Biochemist: The target is 2-amino-4-hydroxy-6-hydroxymethyldihydropteridine pyrophosphokinase from Segatella: MILIMKTRTKVIIAIGSNRNQEENVLKAHEHLSCMFRNSLFGPRMWTEPIGLENSDKFLNQVMLGETICSKKSVLAALRSVEQGCGRRIRGPYRKVDVPLDLDLLLYGDEKLHESEWERDYIQSSISYLEEKDAKRDRKYLR

The starting binder is a nanobody, numbered sequentially along its chain: DVQLQESGGGLVQAGGSLRLSCAASGSLSSALAVGWWRQAPGKEREFVARIINGELADLADSVKGRFTISIDSAENTLALQMNRLKPEDTAVYYCFALRGTPYWGQGTQVTVSS

In silico complex, binder last:
């Protein structure tokens, strides 16, 4: 018997915030858990801002998960979650505030934001998550 | 703020059907996700079904082919049609809506007797 199943696509999402960091990262965690199957979250990591002159430190986290949604739909949903965490004020006097930044790093076999893949905390988080995922797959008998 | 109110839970014999409904104070069709989770006694809460971006239904493998999820945009209600119910479907069923933040209902009990 051949069963044709809807393909679940692997995704990796980078989470970052430099304002109300713990609250906003927690909100992202809640949203992403509701949107993606089998989500796994890596350790939270504080980093200095990259390429931002007037910014507080970032709290970062990486998620590994699965989706049946298209890349376009995933990107639109991530933009909506970002907008829900607060309005950025734009103008010559505004400091760089990033209430929430959600970057799709992987969609299936497609890498996005390739420069972010070079960051140490991204690499270590992905390695951690792929090992956790592999252990879960070996126990998946349901 | 979104307020969610579930209805339609109850006692049903195995093989039977129930339809859960969730009324919402905010638009469900424009939510990032709306859906149902359940929690059986002594078990962790588990995903049942959701609609993503008002268009794409995603169902847990354990309920595929038996459960159907839908939004009635005119009535602004979320429905879960549950057919061929099994005793292992016994749980409290929670409606959720993801609009800027997650909102949860109070839950409705579904009990499936053998």
């Amino acid at each position: 018997m051949i069963l044709i199943m809807k393909t679940r696509t692997k995704v990796i999402i980078a989470i970052g915030s430099n304002r109300n960091q713990e609250e906003n990262v927690l909100k992202a965690h809640e949203h992403l858990s509701c949107m993606f199957r089998n989500s796994l979250f890596g350790p939270r990591m504080w980093t200095e801002p990259i390429g931002l002159e007037n910014s507080d430190k970032f709290l970062n986290q990486v998620m590994l998960g699965e989706t049946i949604c298209s890349k376009k739909s995933v990107l639109a949903a991530l933009r909506s979650v970002e907008q829900g965490c607060g309005r950025r004020i734009r103008g010559p006097y505004r400091k760089v505030d990033v209430p929430l930044d959600l970057d799709l790093l992987l969609y299936g076999d497609e890498k996005l934001h390739e420069s972010e893949w070079e960051r140490d905390y991204i690499q270590s988080s992905i390695s951690y998550l792929e090992e956790k995922d592999a252990k879960r797959d070996r126990k998946y008998l349901r | 703020d979104v307020q969610l109110q579930e209805s339609g839970g109850g006692l049903v014999q195995a093989g039977g059907s129930l339809r859960l409904s969730c009324a919402a104070s905010g638009s469900l069709s424009s939510a990032l996700a709306v859906g149902w989770w359940r929690q059986a006694p002594g078990k962790e809460r588990e995903f049942v079904a959701r609609i993503i971006n008002g268009e794409l239904a995603d169902l847990a493998d354990s309920v595929k082919g038996r459960f159907t999820i839908s939004i009635d945009s005119a009535e602004n209600t979320l429905a879960l049609q549950m057919n061929r119910l099994k005793p292992e479907d016994t749980a409290v069923y929670y409606c959720f809506a993801l609009r800027g933040t997650p909102y949860w209902g109070q839950g409705t009990q579904v009990t499936v007797s053998s």

What is the site like?

Structural biologist: On the target, a helix carrying Glu30, His31, Ser33, Cys34 and Met35 runs into a loop with Phe36 and Arg37. Another helix supplies Ala77, Ser80, Val81 and Gly84, and further loop residues include Arg8, Ile68 and Cys69. All the structures and binding changes here are computed predictions, not measurements.

Biochemist: Call the best design so far the parent sequence. Does Asn53Glu, in the binder's CDR2, gain or lose affinity against it?

Structural biologist: The starting binder has no reliable placement on the target, so its contacts are unknown, Asn53's included. The variant is predicted to lose affinity. The swap adds a negative charge, but this pose is also uncertain, so no contact explains the loss.

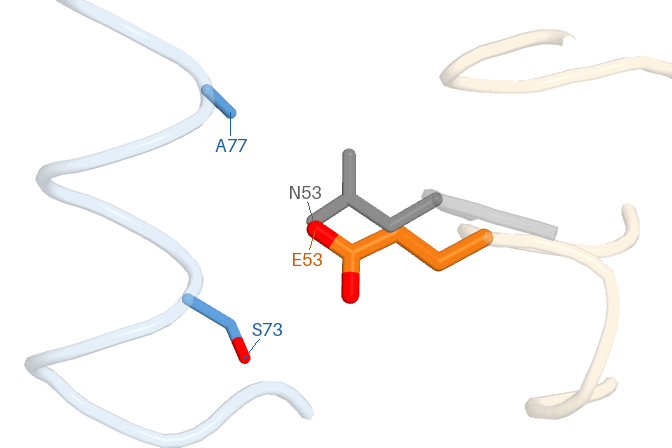
Asn53Glu with target Ser73 and Ala77, showing the old side chain in gray, the new one in orange and target residues in blue. In every panel, a dashed line is a polar contact in that particular model; the discussion ignores those that don't recur across predictions.

Biochemist: Is Pro102Tyr, in CDR3, beneficial, detrimental or neutral?

Structural biologist: Detrimental, by prediction. A compact, rigid residue becomes a large aromatic one, and no dependable pose emerges. The ring may be too bulky here, though that is an inference.

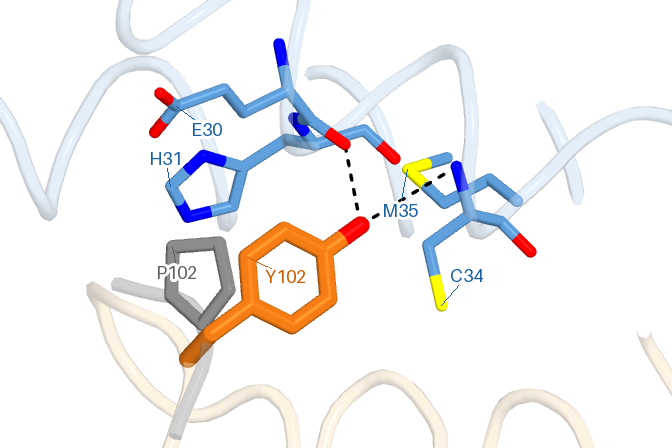
Pro102Tyr with target Glu30, His31, Cys34 and Met35.

Biochemist: Does Phe96His, also in CDR3, cost us any binding?

Structural biologist: Yes, predicted binding drops. There are no trustworthy contacts to read, but histidine is more polar than phenylalanine, so the position may prefer a hydrophobic side chain.

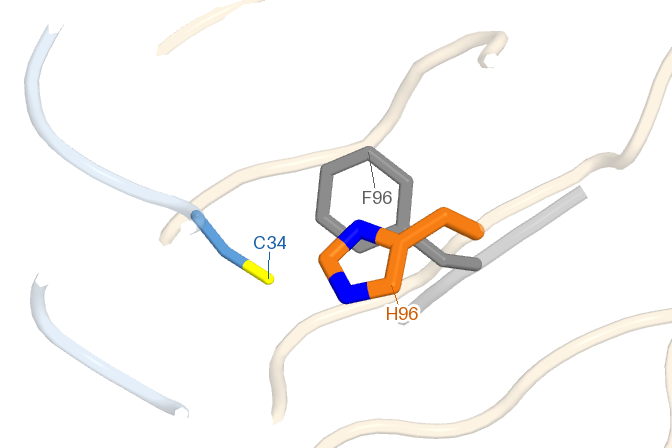
Phe96His with target Cys34.

Biochemist: Does Leu56Ile, in CDR2, leave the target bound more firmly than the parent sequence does?

Structural biologist: No, about as firmly in the model. Ile56 rests against target Ile68, a reasonable hydrophobic pairing, but moving the side chain's branch brings no advantage and the swap is not kept.

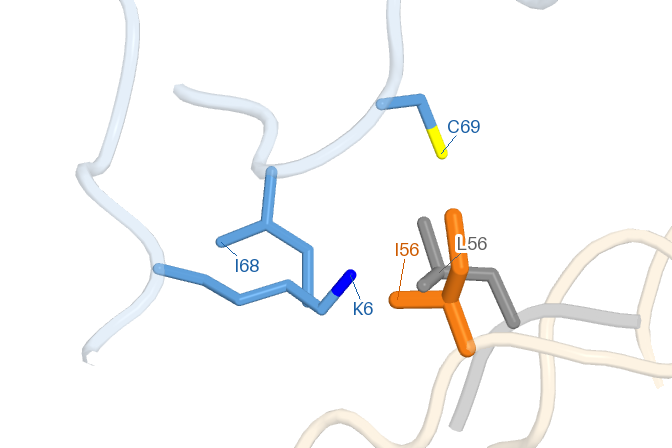
Leu56Ile with target Lys6, Ile68 and Cys69.

Biochemist: Does Phe96Ile reduce the binder's hold?

Structural biologist: No, the predicted hold is essentially unaffected, and Phe96 stays. Ile96 makes no consistent contact with the target. Since isoleucine is tolerated and histidine is not, hydrophobicity may matter more here than having a ring.

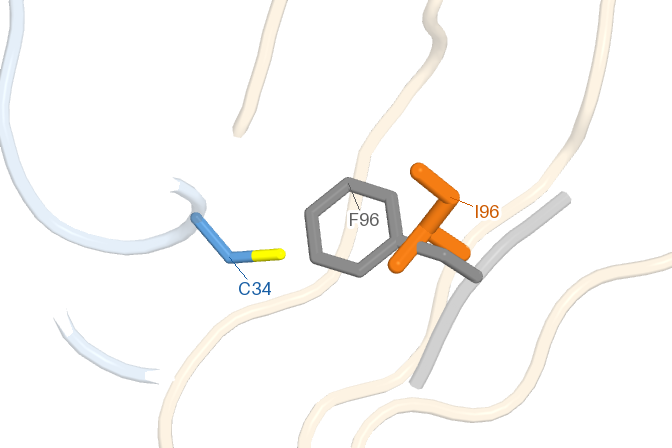
Phe96Ile with target Cys34.

Biochemist: Would you expect Leu98Phe, in CDR3, to help the binder engage?

Structural biologist: No, modelled engagement seems unaffected. Phe98 lies against target His31, Met35 and Val81. That largely nonpolar patch apparently accepts a ring without rewarding it, so Leu98 remains.

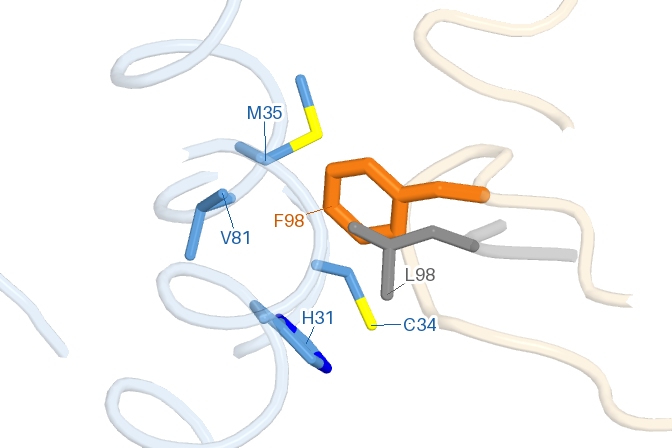
Leu98Phe with target His31, Cys34, Met35 and Val81.

Biochemist: Does the Leu56Phe + Phe96Tyr design gain or lose affinity?

Structural biologist: It is predicted to lose affinity, and it cannot be placed with confidence. Extra bulk at 56 or the new hydroxyl at 96 could be responsible. The latter would fit the histidine result, but neither swap is isolated.

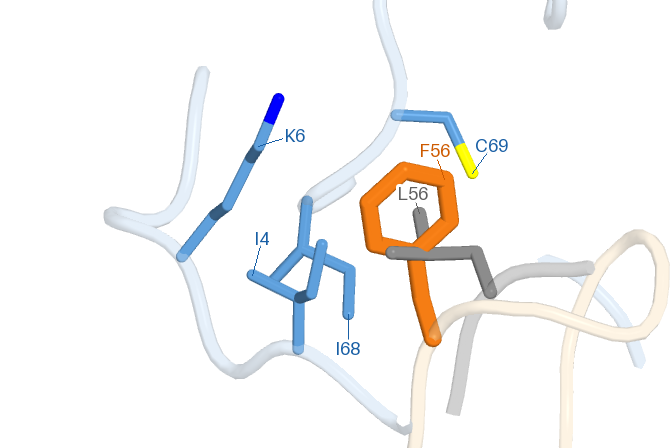
Leu56Phe with target Ile4, Lys6, Ile68 and Cys69.

Biochemist: Choose a label for Leu59Asp, in CDR2: beneficial, detrimental or neutral.

Structural biologist: Neutral, as computed. Asp59 makes a backbone hydrogen bond to target Arg37. Such a bond needs no acidic side chain, which may be why the charge adds nothing. Leu59 is retained.

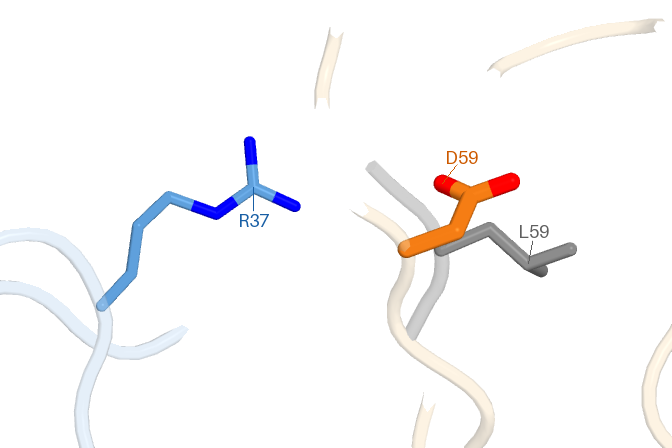
Leu59Asp with target Arg37.

Biochemist: Does Arg50Gly, in CDR2, cost anything?

Structural biologist: No, predicted binding holds, despite the removal of a long, charged side chain. With neither design reliably placed, that says little about what the arginine can do. The parent sequence is unchanged.

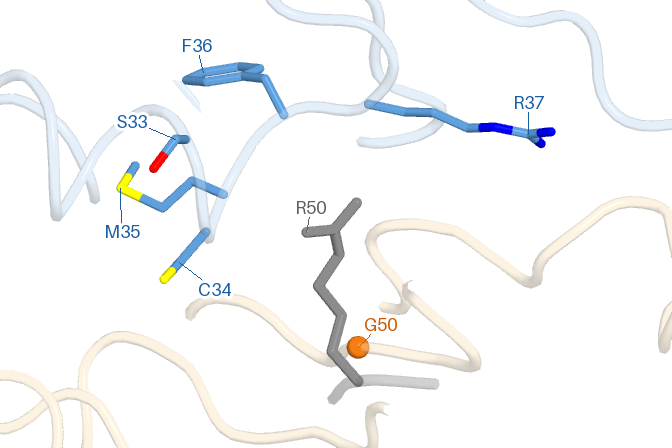
Arg50Gly with target Ser33, Cys34, Met35, Phe36 and Arg37.

Biochemist: Does Gly100Ser + Pro102Leu, both in CDR3, leave the target more firmly bound?

Structural biologist: Yes, more firmly by prediction, and this becomes the parent sequence. Leu102 nestles against target Glu30, His31 and Cys34 and makes a backbone hydrogen bond to His31. Ser100 only grazes target His31, Ser80, Val81 and Gly84. Leucine offers a nonpolar surface for the helix and a backbone NH that proline lacks, while serine may steady the loop. Either swap could account for the gain.

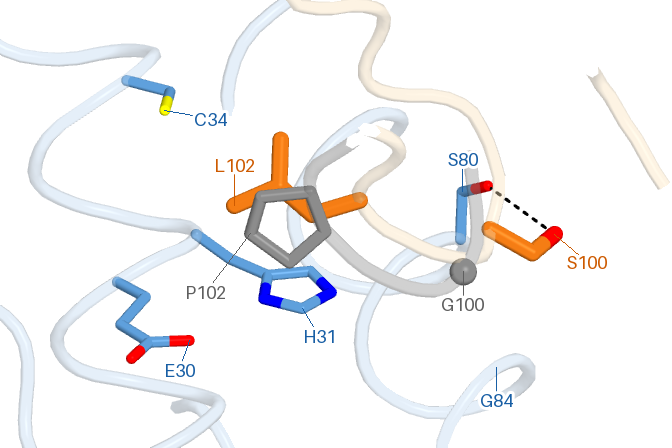
Gly100Ser + Pro102Leu with target Glu30, His31, Cys34, Ser80 and Gly84.

Biochemist: Between those two, does Thr101Gln gain or lose affinity?

Structural biologist: Thr101 lightly brushes target His31 and Gly84. The variant loses predicted affinity. Gln101 just reaches target Ser80, and elsewhere binder Leu32 loses its packing with target Ala77, as does binder Ile52 with target Ile68. The longer side chain may shift how the whole binder sits.

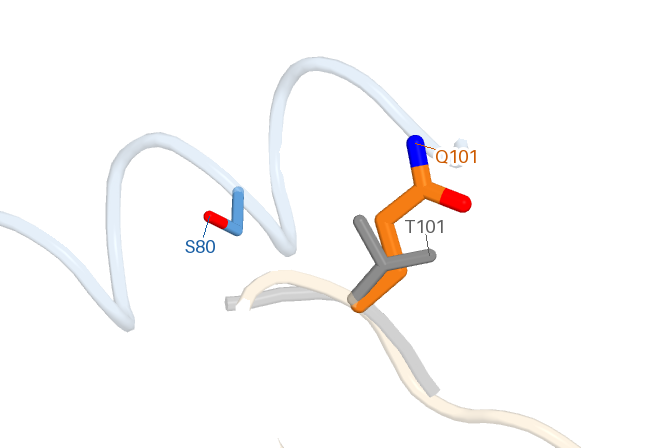
Thr101Gln with target Ser80, the old binder laid onto the new pose.

Biochemist: How would you label Leu102Trp: beneficial, detrimental or neutral?

Structural biologist: Leu102 sits against target Glu30, His31 and Cys34, with its backbone bond to His31. The swap is predicted to be strongly detrimental. The binder no longer has a credible pose. Together with the tyrosine result, this suggests too little room beside the helix for a large aromatic.

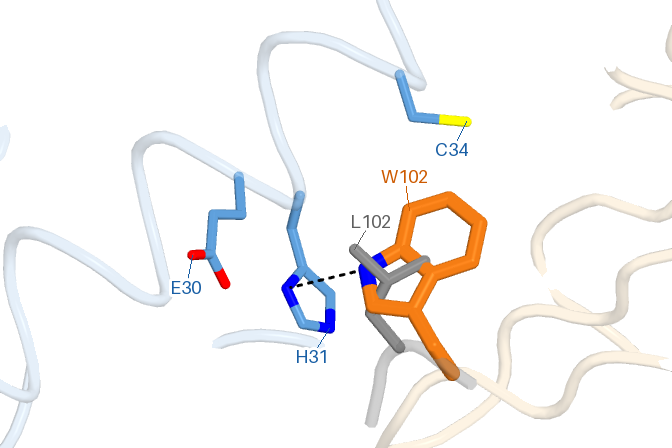
Leu102Trp with target Glu30, His31 and Cys34.

Biochemist: Is there a binding cost to Ile52Leu, in CDR2?

Structural biologist: Ile52 contacts target Ile68 and Cys69. There is no cost: the design gains predicted binding and becomes the parent sequence. Leu52 touches the same residues, so the contacts alone don't explain it. Branching farther from the backbone may fit this hydrophobic patch more comfortably.

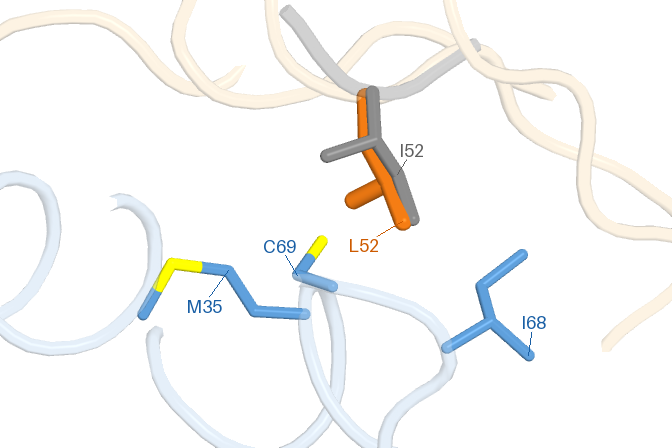
Ile52Leu with target Met35, Ile68 and Cys69.

Biochemist: Is the target bound more firmly with Leu32Ile, in CDR1?

Structural biologist: Leu32 leans on target Met35, Ala77 and Ser80. With the swap, modelled binding is firmer, so it is carried forward too. Ile32 keeps Met35 and Ala77 but gives up Ser80, while binder Arg50 gains a hydrogen bond to the backbone of target Phe36. The benefit may be indirect, with the new shape letting CDR2 settle better.

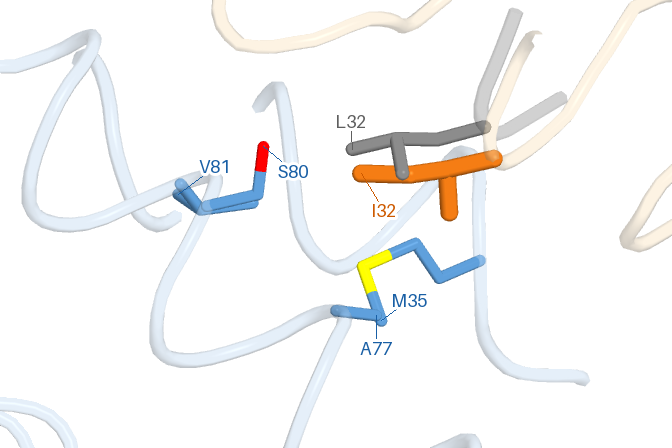
Leu32Ile with target Met35, Ala77, Ser80 and Val81.

Biochemist: Does Asp58Tyr, in CDR2, reduce the hold?

Structural biologist: Asp58 forms a salt bridge with target Arg37 and touches target Ile68. Yes, the predicted hold is greatly reduced, and the pose becomes unreliable. Tyrosine cannot supply the negative charge for that bridge, and its bulk may add to the trouble.

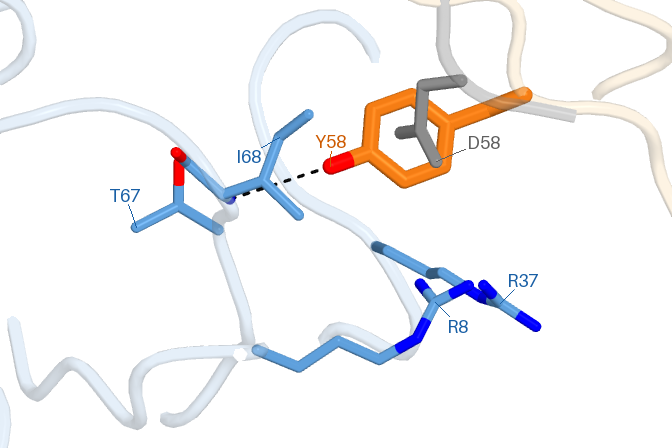
Asp58Tyr with target Arg8, Arg37, Thr67 and Ile68.

Biochemist: Would you expect Asp58Arg to help engagement?

Structural biologist: It replaces the same partner of target Arg37, and it should hinder engagement severely. Again the model finds no convincing placement. A positive side chain would probably repel Arg37. Both replacements point to a need for the acid, though both are also much larger than aspartate.

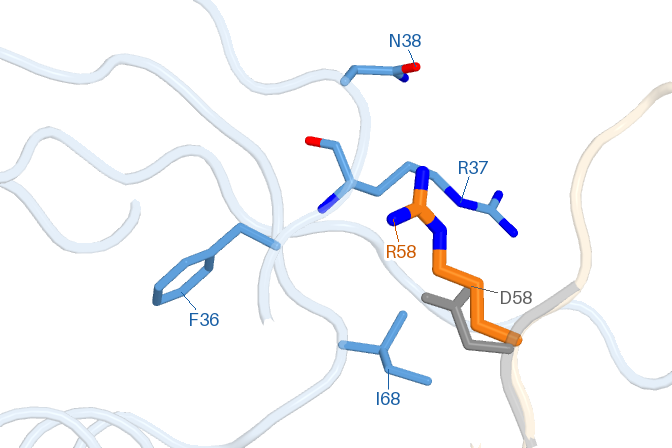
Asp58Arg laid onto the earlier design's pose, with target Phe36, Arg37, Asn38 and Ile68.

Biochemist: Does Arg50Lys + Leu59Ile gain or lose affinity?

Structural biologist: Arg50 hydrogen-bonds to the backbone of target Ser33, Cys34 and Phe36 and lies along Cys34, Met35 and Phe36. Leu59 has a backbone hydrogen bond to target Arg37. With both swaps, predicted affinity is about unchanged, so the parent sequence stands.

Lys50 bonds to the backbone of target Cys34 and Met35, Ile59 scarcely meets Arg37, and binder Asp58 gains packing against Arg37. Binder Asp61 loses its salt bridge to that arginine, but binder Lys64 also stops crowding it with a like charge. These changes may roughly cancel.

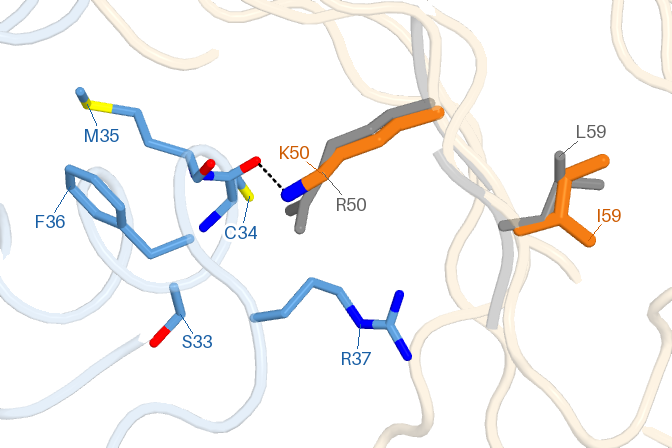
Arg50Lys + Leu59Ile with target Ser33, Cys34, Met35, Phe36 and Arg37.

Biochemist: Which design comes out best overall?

Structural biologist: The one carrying Leu32Ile + Ile52Leu + Gly100Ser + Pro102Leu: DVQLQESGGGLVQAGGSLRLSCAASGSLSSAIAVGWWRQAPGKEREFVARILNGELADLADSVKGRFTISIDSAENTLALQMNRLKPEDTAVYYCFALRSTLYWGQGTQVTVSS

Its predicted binding is far better than that of the start, although the modelled interface is only moderately confident.

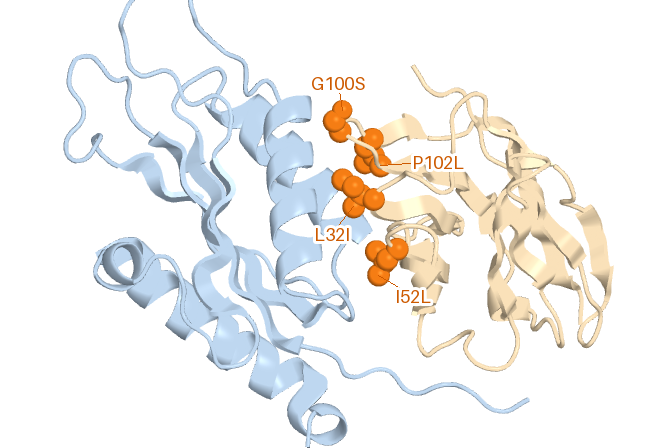
The whole final complex, with the target in pale blue, the binder in pale orange and side chains that differ from the start as orange spheres.

Biochemist: So what does this target want from a binder?

Structural biologist: The predictions favor medium-sized hydrophobic side chains of the right shape. Binder Leu102, Leu98 and Phe96, with framework Trp37 and Trp104, cover the target helix from Glu30 to Met35. Binder Ile32 spans target Met35 and Ala77, while binder Leu52 and Leu56 cover target Ile68 and Cys69. Branching matters, with isoleucine preferred at 32 and leucine at 52.

They also favor acids facing the target's arginines: binder Asp58 pairs with Arg37, and binder Asp61 with Arg8 and Arg37. At binder position 50, a long hydrogen-bond donor reaches the target backbone, and lysine seems able to stand in for arginine, at least alongside Leu59Ile.

In the binder, the predictions argue most strongly against large aromatics at 102 and against trading Asp58 for a bulky neutral or positive residue. They also disfavor glutamine at 101 and, without a clear structural explanation, glutamate at 53 and histidine at 96.